Target, a phosphohydrolase from Leptospira: MKTNKTEARIYNFQEDIETLFQDWEKESKRNLIDYKFHVYRVWNLCLKLANINESNDQELFRILAITSAFHDSEYFIYRNWDYLEPSNIKLKNYLESIGLSHQSNLASLCLMNHHLMKVYRGPHFRVVESFRKADLIDFPGIRRHGIDPYFLKQLRIEYPYMNFRIIVWWETIKQFLKSPFSGLPMLRKNPYLLTIKD

Starting nanobody: EVQLVESGGGLVQAGGFLRLSCELRGSTFSFYPMAWFRQAPGKEREFVAGMGARPRYAEFVKGRFTISRDNAKSTVYLQMSSLKPEDTAIYFCARASRNRLGTDESDYDYWGRGTQVTVSS

Predicted structure:
Amino acid sequence: MKTNKTEARIYNFQEDIETLFQDWEKESKRNLIDYKFHVYRVWNLCLKLANINESNDQELFRILAITSAFHDSEYFIYRNWDYLEPSNIKLKNYLESIGLSHQSNLASLCLMNHHLMKVYRGPHFRVVESFRKADLIDFPGIRRHGIDPYFLKQLRIEYPYMNFRIIVWWETIKQFLKSPFSGLPMLRKNPYLLTIKD
Amino acid sequence: EVQLVESGGGLVQAGGFLRLSCELRGSTFSFYPMAWFRQAPGKEREFVAGMGARPRYAEFVKGRFTISRDNAKSTVYLQMSSLKPEDTAIYFCARASRNRLGTDESDYDYWGRGTQVTVSS
């Protein structure tokens, strides 16, 4: 069977992502390119895992891009280690401002549970779990279960890691040196699950 | 009506530089990836550089060209340096689909008239 040159569809431009990052870079005076590449990788992975594209669900296609942009934004823009709640507030405000507040609960569940190290088993399971897995797959050392190796290879050519892994490691070390007994957010028992009620 | 307006072409000596501009009219620039292609006489049109979420360059550019954009002016720029006679071509600006910028002509739905770049030896 012939695999043709139109193999993996990688979406490499999204207007909400680009607009948000342009504003964030201007406001923060930071170069956010490593985080933006992470956002595009997570978005594409999530779309693949959830079987969503620009044709079969235009609204969710857009919502997941916006959610990807916000999911770690307070950390990468402001170095806020307690970033989940502030990022979620800004996500909901943004969705309201563009007339998509009816999707706020789904987007918030994706954002607030993306750190979870175990399978998500709550409302909107298919999409929220796909988002959690997408972020996990993009994190170093995690196995790539359920993703076509060719798709992943193409995605990493389009959006290389560059300094992203170094940034994450350096900030992790700095947090440990600052507060060695509180541990890392991903190592804390049961990262947030109780802020959002269905 | 969508329109792409190129400018900045001209005659330059080898080793020189030029800055091409492409303004997107009739649409919101920040929502569309844009690219530059070129066509030398007797040759097929080829991808030069594109600006979507990040810059993308054809291999022959080898760091000599830089693409950038100004969303306030709905304009994309191609800064060309270390120009060689083989860079002589008509340079075309093109607009890609909303969510995908590629290197194939078929990925682009609107094209400018082109601007001539001539590099003398």
């Amino acid at each position: 069977m012939k695999t043709n040159k139109t193999e993996a569809r990688i979406y490499n431009f999204q207007e909400d992502i680009e607009t948000l990052f342009q504003d964030w870079e201007k406001e923060s005076k930071r170069n956010l390119i490593d985080y933006k590449f992470h956002v595009y990788r997570v978005w594409n992975l999530c779309l693949k895992l959830a079987n969503i594209n620009e044709s079969n669900d235009q609204e969710l296609f857009r919502i997941l891009a916006i959610t990807s942009a916000f999911h770690d934004s307070e950390y990468f823009i402001y170095r806020n280690w307690d970033y989940l709640e502030p990022s979620n507030i800004k996500l909901k405000n943004y969705l309201e401002s563009i007339g998509l507040s009816h999707q706020s609960n789904l987007a918030s569940l994706c954002l607030m549970n993306h750190h979870l190290m175990k399978v998500y088993r709550g409302p909107h399971f298919r999409v929220v779990e796909s988002f959690r897995k997408a972020d996990l797959i993009d994190f170093p050392g995690i196995r790539r279960h359920g993703i076509d190796p060719y798709f992943l290879k193409q995605l990493r050519i389009e959006y290389p890691y560059m300094n992203f892994r170094i940034i994450v490691w350096w900030e992790t070390i700095k947090q440990f040196l600052k507060s060695p007994f509180s541990g890392l957010p991903m190592l804390r028992k049961n990262p947030y699950l109780l802020t959002i009620k269905d | 009506e969508v329109q792409l307006v190129e400018s900045g072409g001209g005659l330059v000596q080898a080793g020189g530089f030029l800055r091409l501009s492409c303004e997107l009219r009739g649409s919101t620039f920040s929502f569309y990836p844009m690219a530059w292609f070129r066509q030398a006489p007797g040759k097929e049109r080829e991808f030069v550089a594109g600006m979507g979420a990040r810059p993308r360059y054809a291999e022959f550019v080898k760091g000599r060209f830089t693409i950038s954009r100004d969303n306030a002016k709905s304009t994309v720029y191609l800064q060309m340096s270390s120009l060689k006679p083989e860079d002589t071509a008509i340079y075309f600006c093109a607009r890609a689909s909303r969510n995908r910028l590629g290197t194939d002509e078929s990925d682009y739905d609107y094209w400018g008239r082109g601007t001539q770049v001539t590099v003398s030896s």

The site combines a target loop around N12 and F13 with helical surfaces bearing E15, E18, Q22, K36, F37, Y40 and E158. The nanobody meets it with all three CDR loops and with framework residues R69 and N71. Numbering runs sequentially along each chain rather than by an antibody scheme.

All structures and binding effects here come from computation, not experiment. Each mutant is built on and compared with the reference, the best design so far.

## Mutant 1: N99Y

Problem: What does N99Y do in the binder's CDR3?

Solution: Computed binding stays about level, so the reference is unchanged. Tyrosine keeps the backbone hydrogen bonds to target N12 and F13 and the packing on Y11 and F61. It adds packing on target E54 but drops another hydrogen bond to the F13 backbone. Elsewhere, binder F31 reaches target T19 and binder R98 pairs with target E15. Gains and losses may cancel.

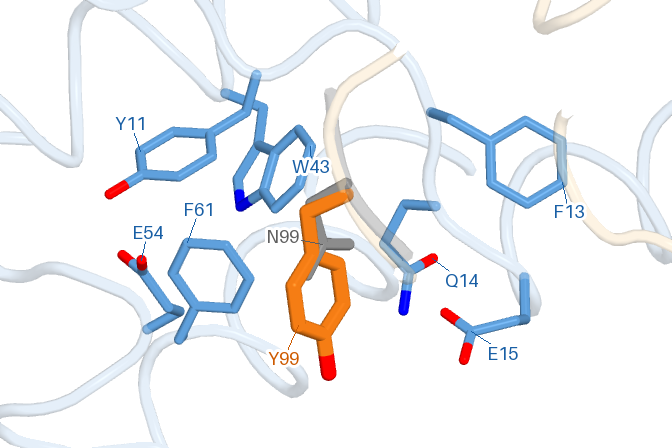
N99Y near target Y11, F13, E54 and F61, with the old side chain gray, the new one orange and target residues blue. Throughout, dashed lines are the polar contacts of just the one model drawn; the discussion ignores those that don't recur across predictions.

## Mutant 2: S30V

Problem: How does S30V in CDR1 fare?

Solution: Computed binding goes down sharply, and no reliable pose emerges. The serine only grazes target E15, so lost contacts do not explain this. A branched, nonpolar side chain may disturb the loop's shape.

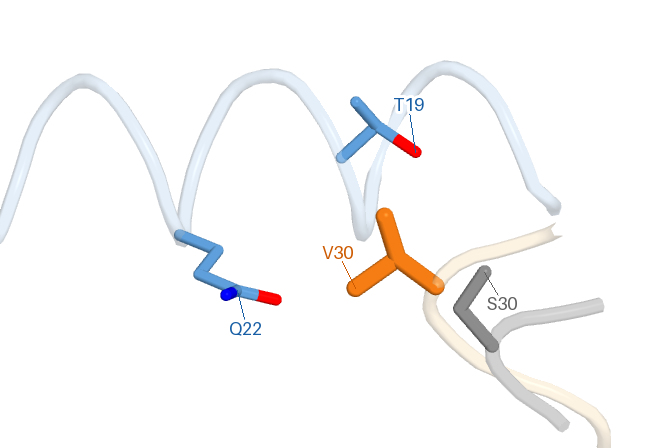
S30V with target T19 and Q22.

## Mutant 3: F31L and R98L

Problem: What happens with F31L in CDR1 and R98L in CDR3?

Solution: The mutant is predicted to bind far more weakly, with no dependable pose. In the reference, binder F31 rests on target E15, while R98 hardly reaches target F13. Losing the broad aromatic face could matter, but the two mutations cannot be separated.

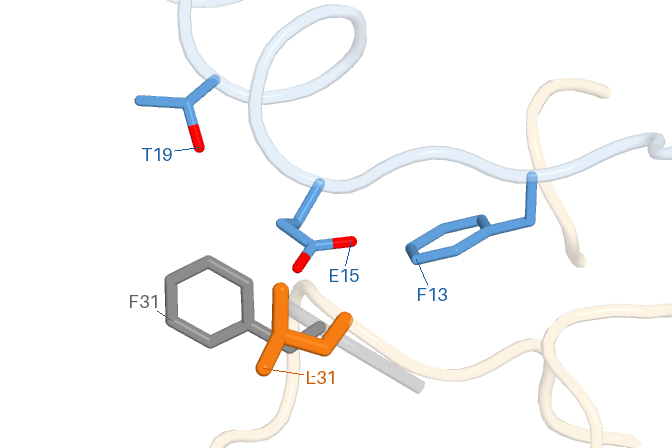
F31L laid onto the reference pose, near target F13, E15 and T19.

## Mutant 4: S30I

Problem: What is the effect of S30I in CDR1?

Solution: Again computed binding goes down steeply, and the pose is uncertain. Isoleucine, like valine, branches next to the backbone and lacks serine's hydroxyl. With so little target contact to lose, the cause may lie within the loop.

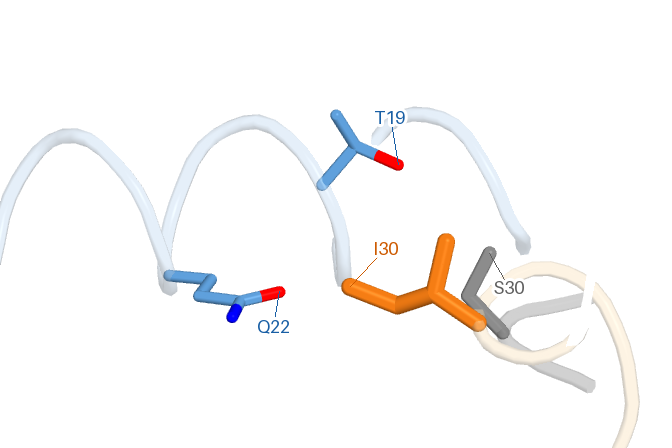
S30I with target T19 and Q22.

## Mutant 5: S30N and A53M

Problem: How do S30N in CDR1 and A53M in CDR2 act together?

Solution: They leave the binder predicted to bind much more weakly, without a credible pose. Binder A53 hydrogen-bonds through its backbone to target N12 and K36 and nestles against Y40 and Y159. Methionine may be too long for that space, though replacing S30 could also be responsible.

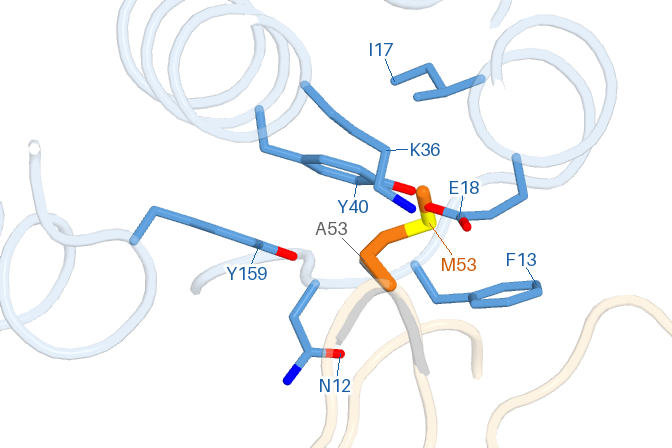
A53M laid onto the reference pose, among target N12, K36, Y40 and Y159.

## Mutant 6: P33E and R98H

Problem: What follows from P33E in CDR1 with R98H in CDR3?

Solution: Computed binding goes down a long way, and the binder cannot be placed reliably. Binder P33 lies against target F13, which R98 merely brushes. A charged glutamate seems a poor partner for that nonpolar ring, but neither mutation is tested alone.

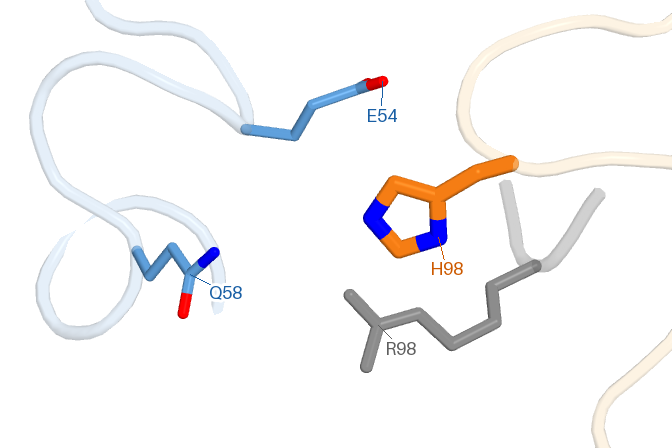
R98H laid onto the reference pose, near target E54 and Q58.

## Mutant 7: A53G

Problem: What does A53G do in CDR2?

Solution: Computed binding goes up, and this mutant becomes the reference. Glycine gives up alanine's hydrogen bonds and packing, only skimming target N12, F13, E18 and K36. Binder R54 gains a salt bridge to target E158, while binder N71 loses its hydrogen bond to target Q22. The contacts alone hardly explain the gain; removing the methyl group may ease crowding or free the backbone.

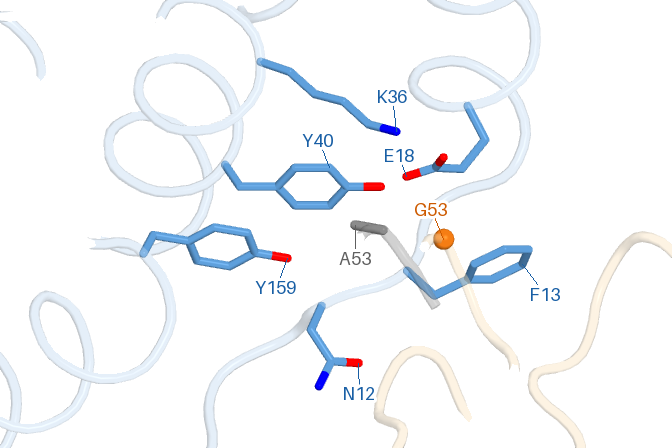
A53G among target N12, F13, E18, K36, Y40 and Y159.

## Mutant 8: R56Y and R100N

Problem: How does the binder respond to R56Y in CDR2 and R100N in CDR3?

Solution: It is predicted to bind more tightly, and both mutations join the reference. Y56 replaces a salt bridge to target E158 with a hydrogen bond and packing. N100 trades a hydrogen bond to the target I10 backbone for packing on R9, and removes a positive charge near that arginine.

Binder G53 now hydrogen-bonds to target N12 and K36. Binder R54 packs on target Y159 but loses its E158 salt bridge, and binder N99 loses one hydrogen bond to the target F13 backbone. Neither mutation can take the credit alone.

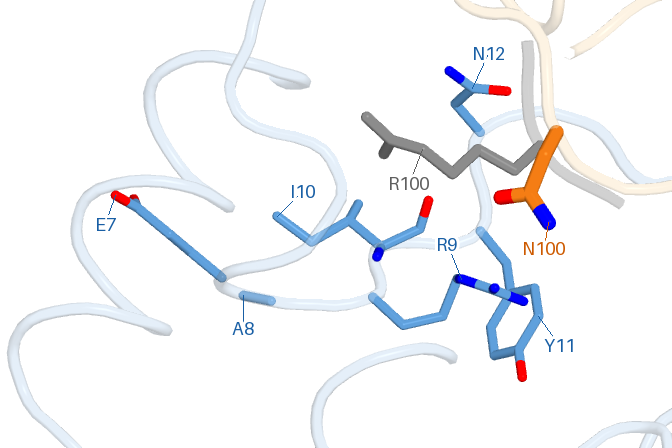
R100N beside target R9, I10, Y11 and N12.

## Mutant 9: F31Y

Problem: What comes of F31Y in CDR1?

Solution: Computed binding goes down. Phenylalanine packs on target E15, E18 and T19; tyrosine keeps E15 and T19 and hydrogen-bonds to Q22, but leaves E18. Binder N99 also loses its backbone bond to target N12. The new hydrogen bond apparently does not repay those losses.

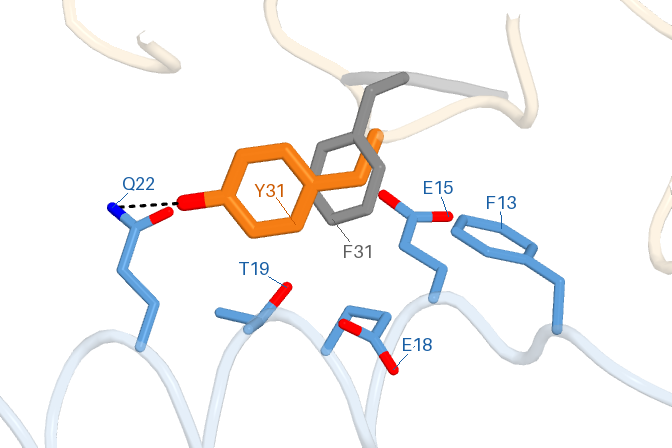
F31Y near target E15, E18, T19 and Q22.

## Mutant 10: N100S

Problem: How does N100S in CDR3 compare?

Solution: This mutant is predicted to bind more weakly. Asparagine packs on target R9, whereas serine makes only glancing contact with I10, Y11 and N12. Although binder N99 gains a backbone hydrogen bond to target E54, serine may be too short to engage the target loop.

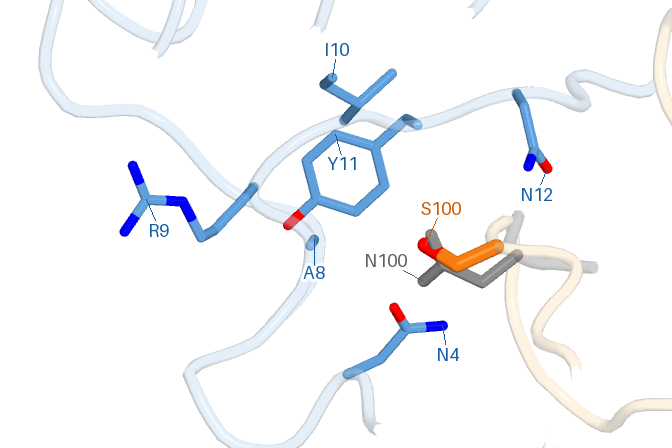
N100S beside target R9, I10, Y11 and N12.

## Mutant 11: G53R

Problem: What happens with G53R in CDR2?

Solution: Computed binding goes down drastically, and no trustworthy pose remains. Glycine's backbone sits close enough to hydrogen-bond to target N12 and K36. Arginine probably finds no room and would bring positive charge near K36. A tight space also fits the alanine and methionine results.

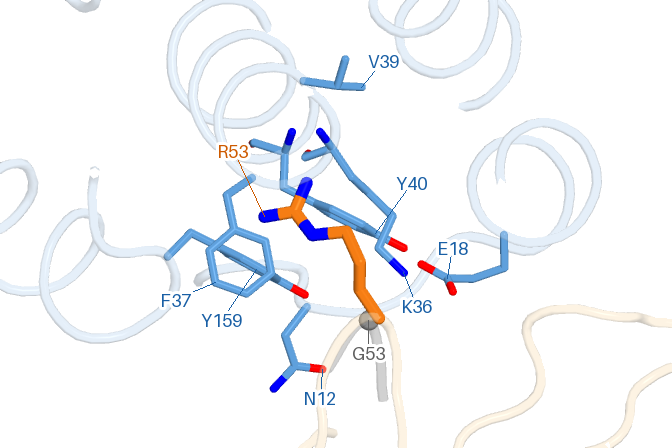
G53R laid onto the reference pose, among target N12, K36, F37 and Y40.

## Mutant 12: N99Y

Problem: What does N99Y in CDR3 do on the current reference?

Solution: This time computed binding goes up, and the mutation is carried forward. Tyrosine keeps the backbone bonds to target N12 and F13 and the packing on F61. It exchanges a hydrogen bond to target E54 for packing on E54 and Y11. Here asparagine has already lost its Y11 packing and its extra bond to F13, which may be why the larger ring now pays off.

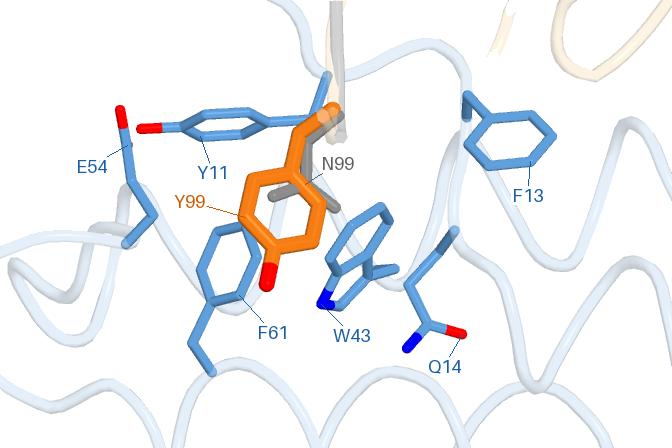
N99Y near target Y11, F13, E54 and F61.

## Mutant 13: F29L and L101V

Problem: How do F29L in CDR1 and L101V in CDR3 fare?

Solution: The pair is predicted to bind far more weakly. L29 packs on target E15, which phenylalanine scarcely reaches, and V101 keeps the backbone hydrogen bond to target N12. These contacts do not account for the drop. Either original side chain may help support its loop.

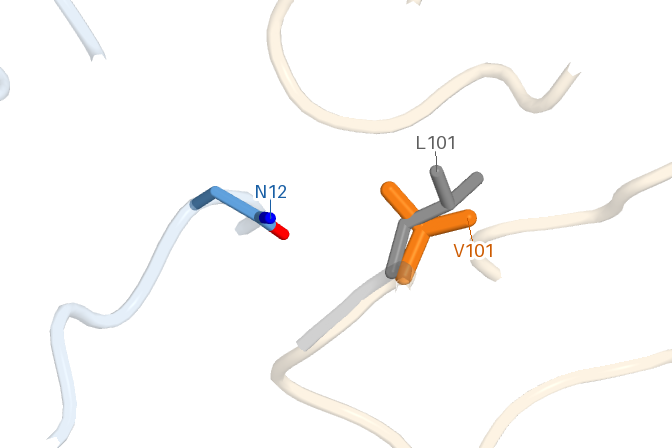
L101V beside target N12.

## Mutant 14: P33A and L101V

Problem: What results from P33A in CDR1 with L101V in CDR3?

Solution: Computed binding goes down heavily, and the pose shifts. Binder position 33 loses its packing on target F13, and position 101 its bond to target N12; neither holds a stable contact. Binder F31, R69 and N71 also lose their links to target F13, E18 and Q22, respectively. Since L101V appears in the previous mutant too, P33A cannot be singled out.

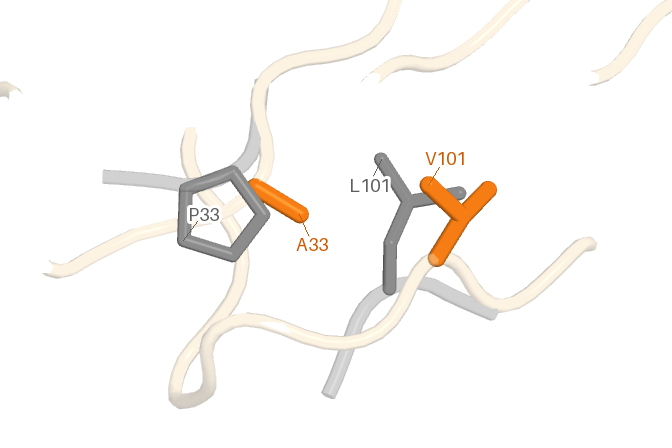
P33A and L101V, with the old binder laid onto the new pose and no target residue close enough to draw.

## Mutant 15: S30P

Problem: What is the effect of S30P in CDR1?

Solution: The binder is predicted to bind more weakly. Neither serine nor proline makes lasting contact with the target, so the interface offers no explanation. As with the other replacements here, serine may simply suit the loop's shape better.

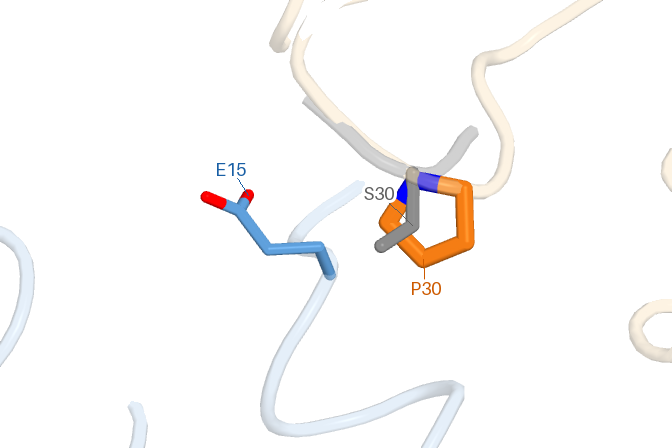
S30P with target E15.

## Mutant 16: P33L and G52Y

Problem: How do P33L in CDR1 and G52Y in CDR2 act together?

Solution: Computed binding goes down sharply, with no convincing pose. Binder P33 rests on target F13, and G52 lightly touches target N12, F13 and E18. Both replacements add bulk near F13, so crowding is plausible, though either could be the cause.

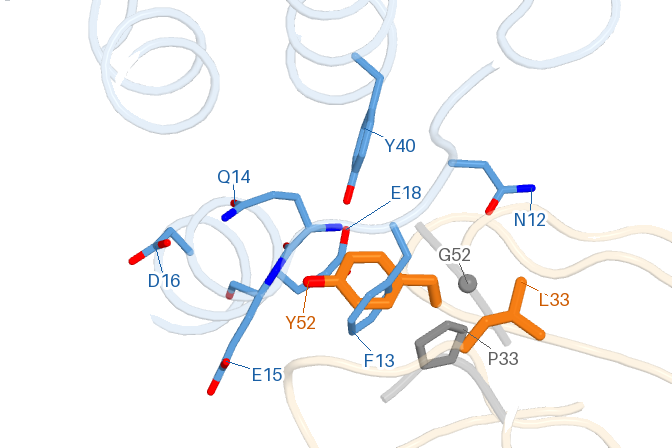
G52Y and P33L laid onto the reference pose, near target N12, F13 and E18.

## Mutant 17: Y32Q

Problem: What does Y32Q do in CDR1?

Solution: The mutant is predicted to bind much more weakly. Both side chains only brush target F13, but their neighbours change. Binder F31 loses its packing on target E15, and binder R98 gains a salt bridge to target E54 while approaching the like-charged R9. Binder Y56 gains packing on target N12. The ring of Y32 may help position F31 and R98.

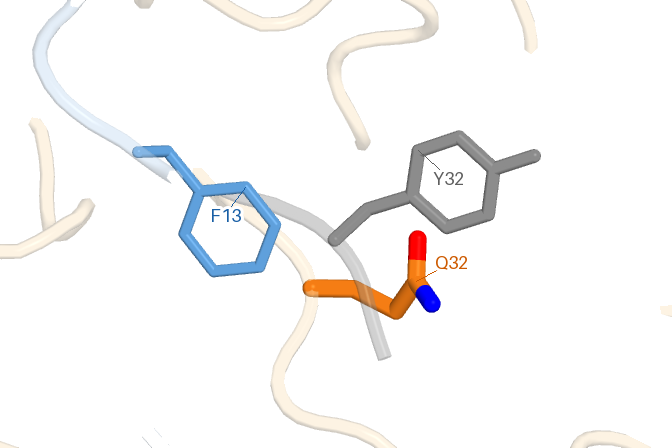
Y32Q beside target F13.

## What this target wants

The best design is mutant 12, carrying A53G, R56Y, N99Y and R100N. It is predicted to bind far more tightly than the starting nanobody, with a confidently modelled interface.

Final sequence: EVQLVESGGGLVQAGGFLRLSCELRGSTFSFYPMAWFRQAPGKEREFVAGMGGRPYYAEFVKGRFTISRDNAKSTVYLQMSSLKPEDTAIYFCARASRYNLGTDESDYDYWGRGTQVTVSS

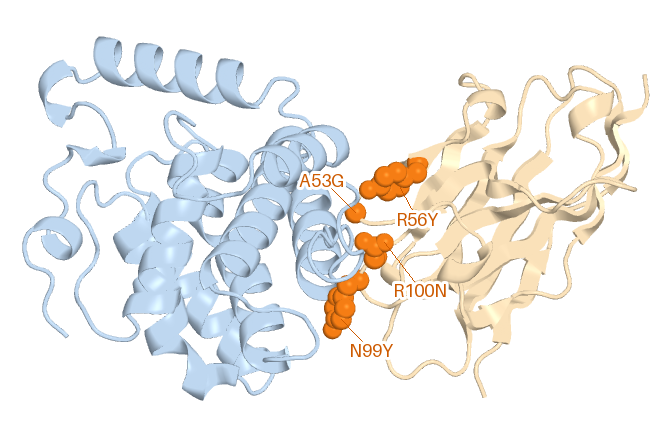
The final complex, with the target pale blue, the binder pale orange and the side chains that differ from the start as orange spheres.

The predictions favor a close backbone fit to target N12 and F13, through binder G53, Y99 and L101. Position 53 does best as glycine. Position 99 suits an aromatic ring against target Y11, E54 and F61, at least alongside the other retained mutations. At 100, asparagine, which finally hydrogen-bonds to the target I10 backbone, outperforms serine.

Around this core, the models favor keeping phenylalanine at 31 against target F13, E15, E18 and T19, and proline at 33 on F13. Binder R54 and Y56 engage target E158, although Y56 is tested only together with N100. Binder R69, N71 and D107 add polar links to target E18, Q22 and K5, respectively.

The predictions argue against bulk at binder position 53, a hydroxyl on F31, and replacing S30 or Y32, even though those two have little target contact. Changes at 29, 33, 52, 98 and 101 fare poorly but occur only in pairs, so keeping those residues is the cautious choice.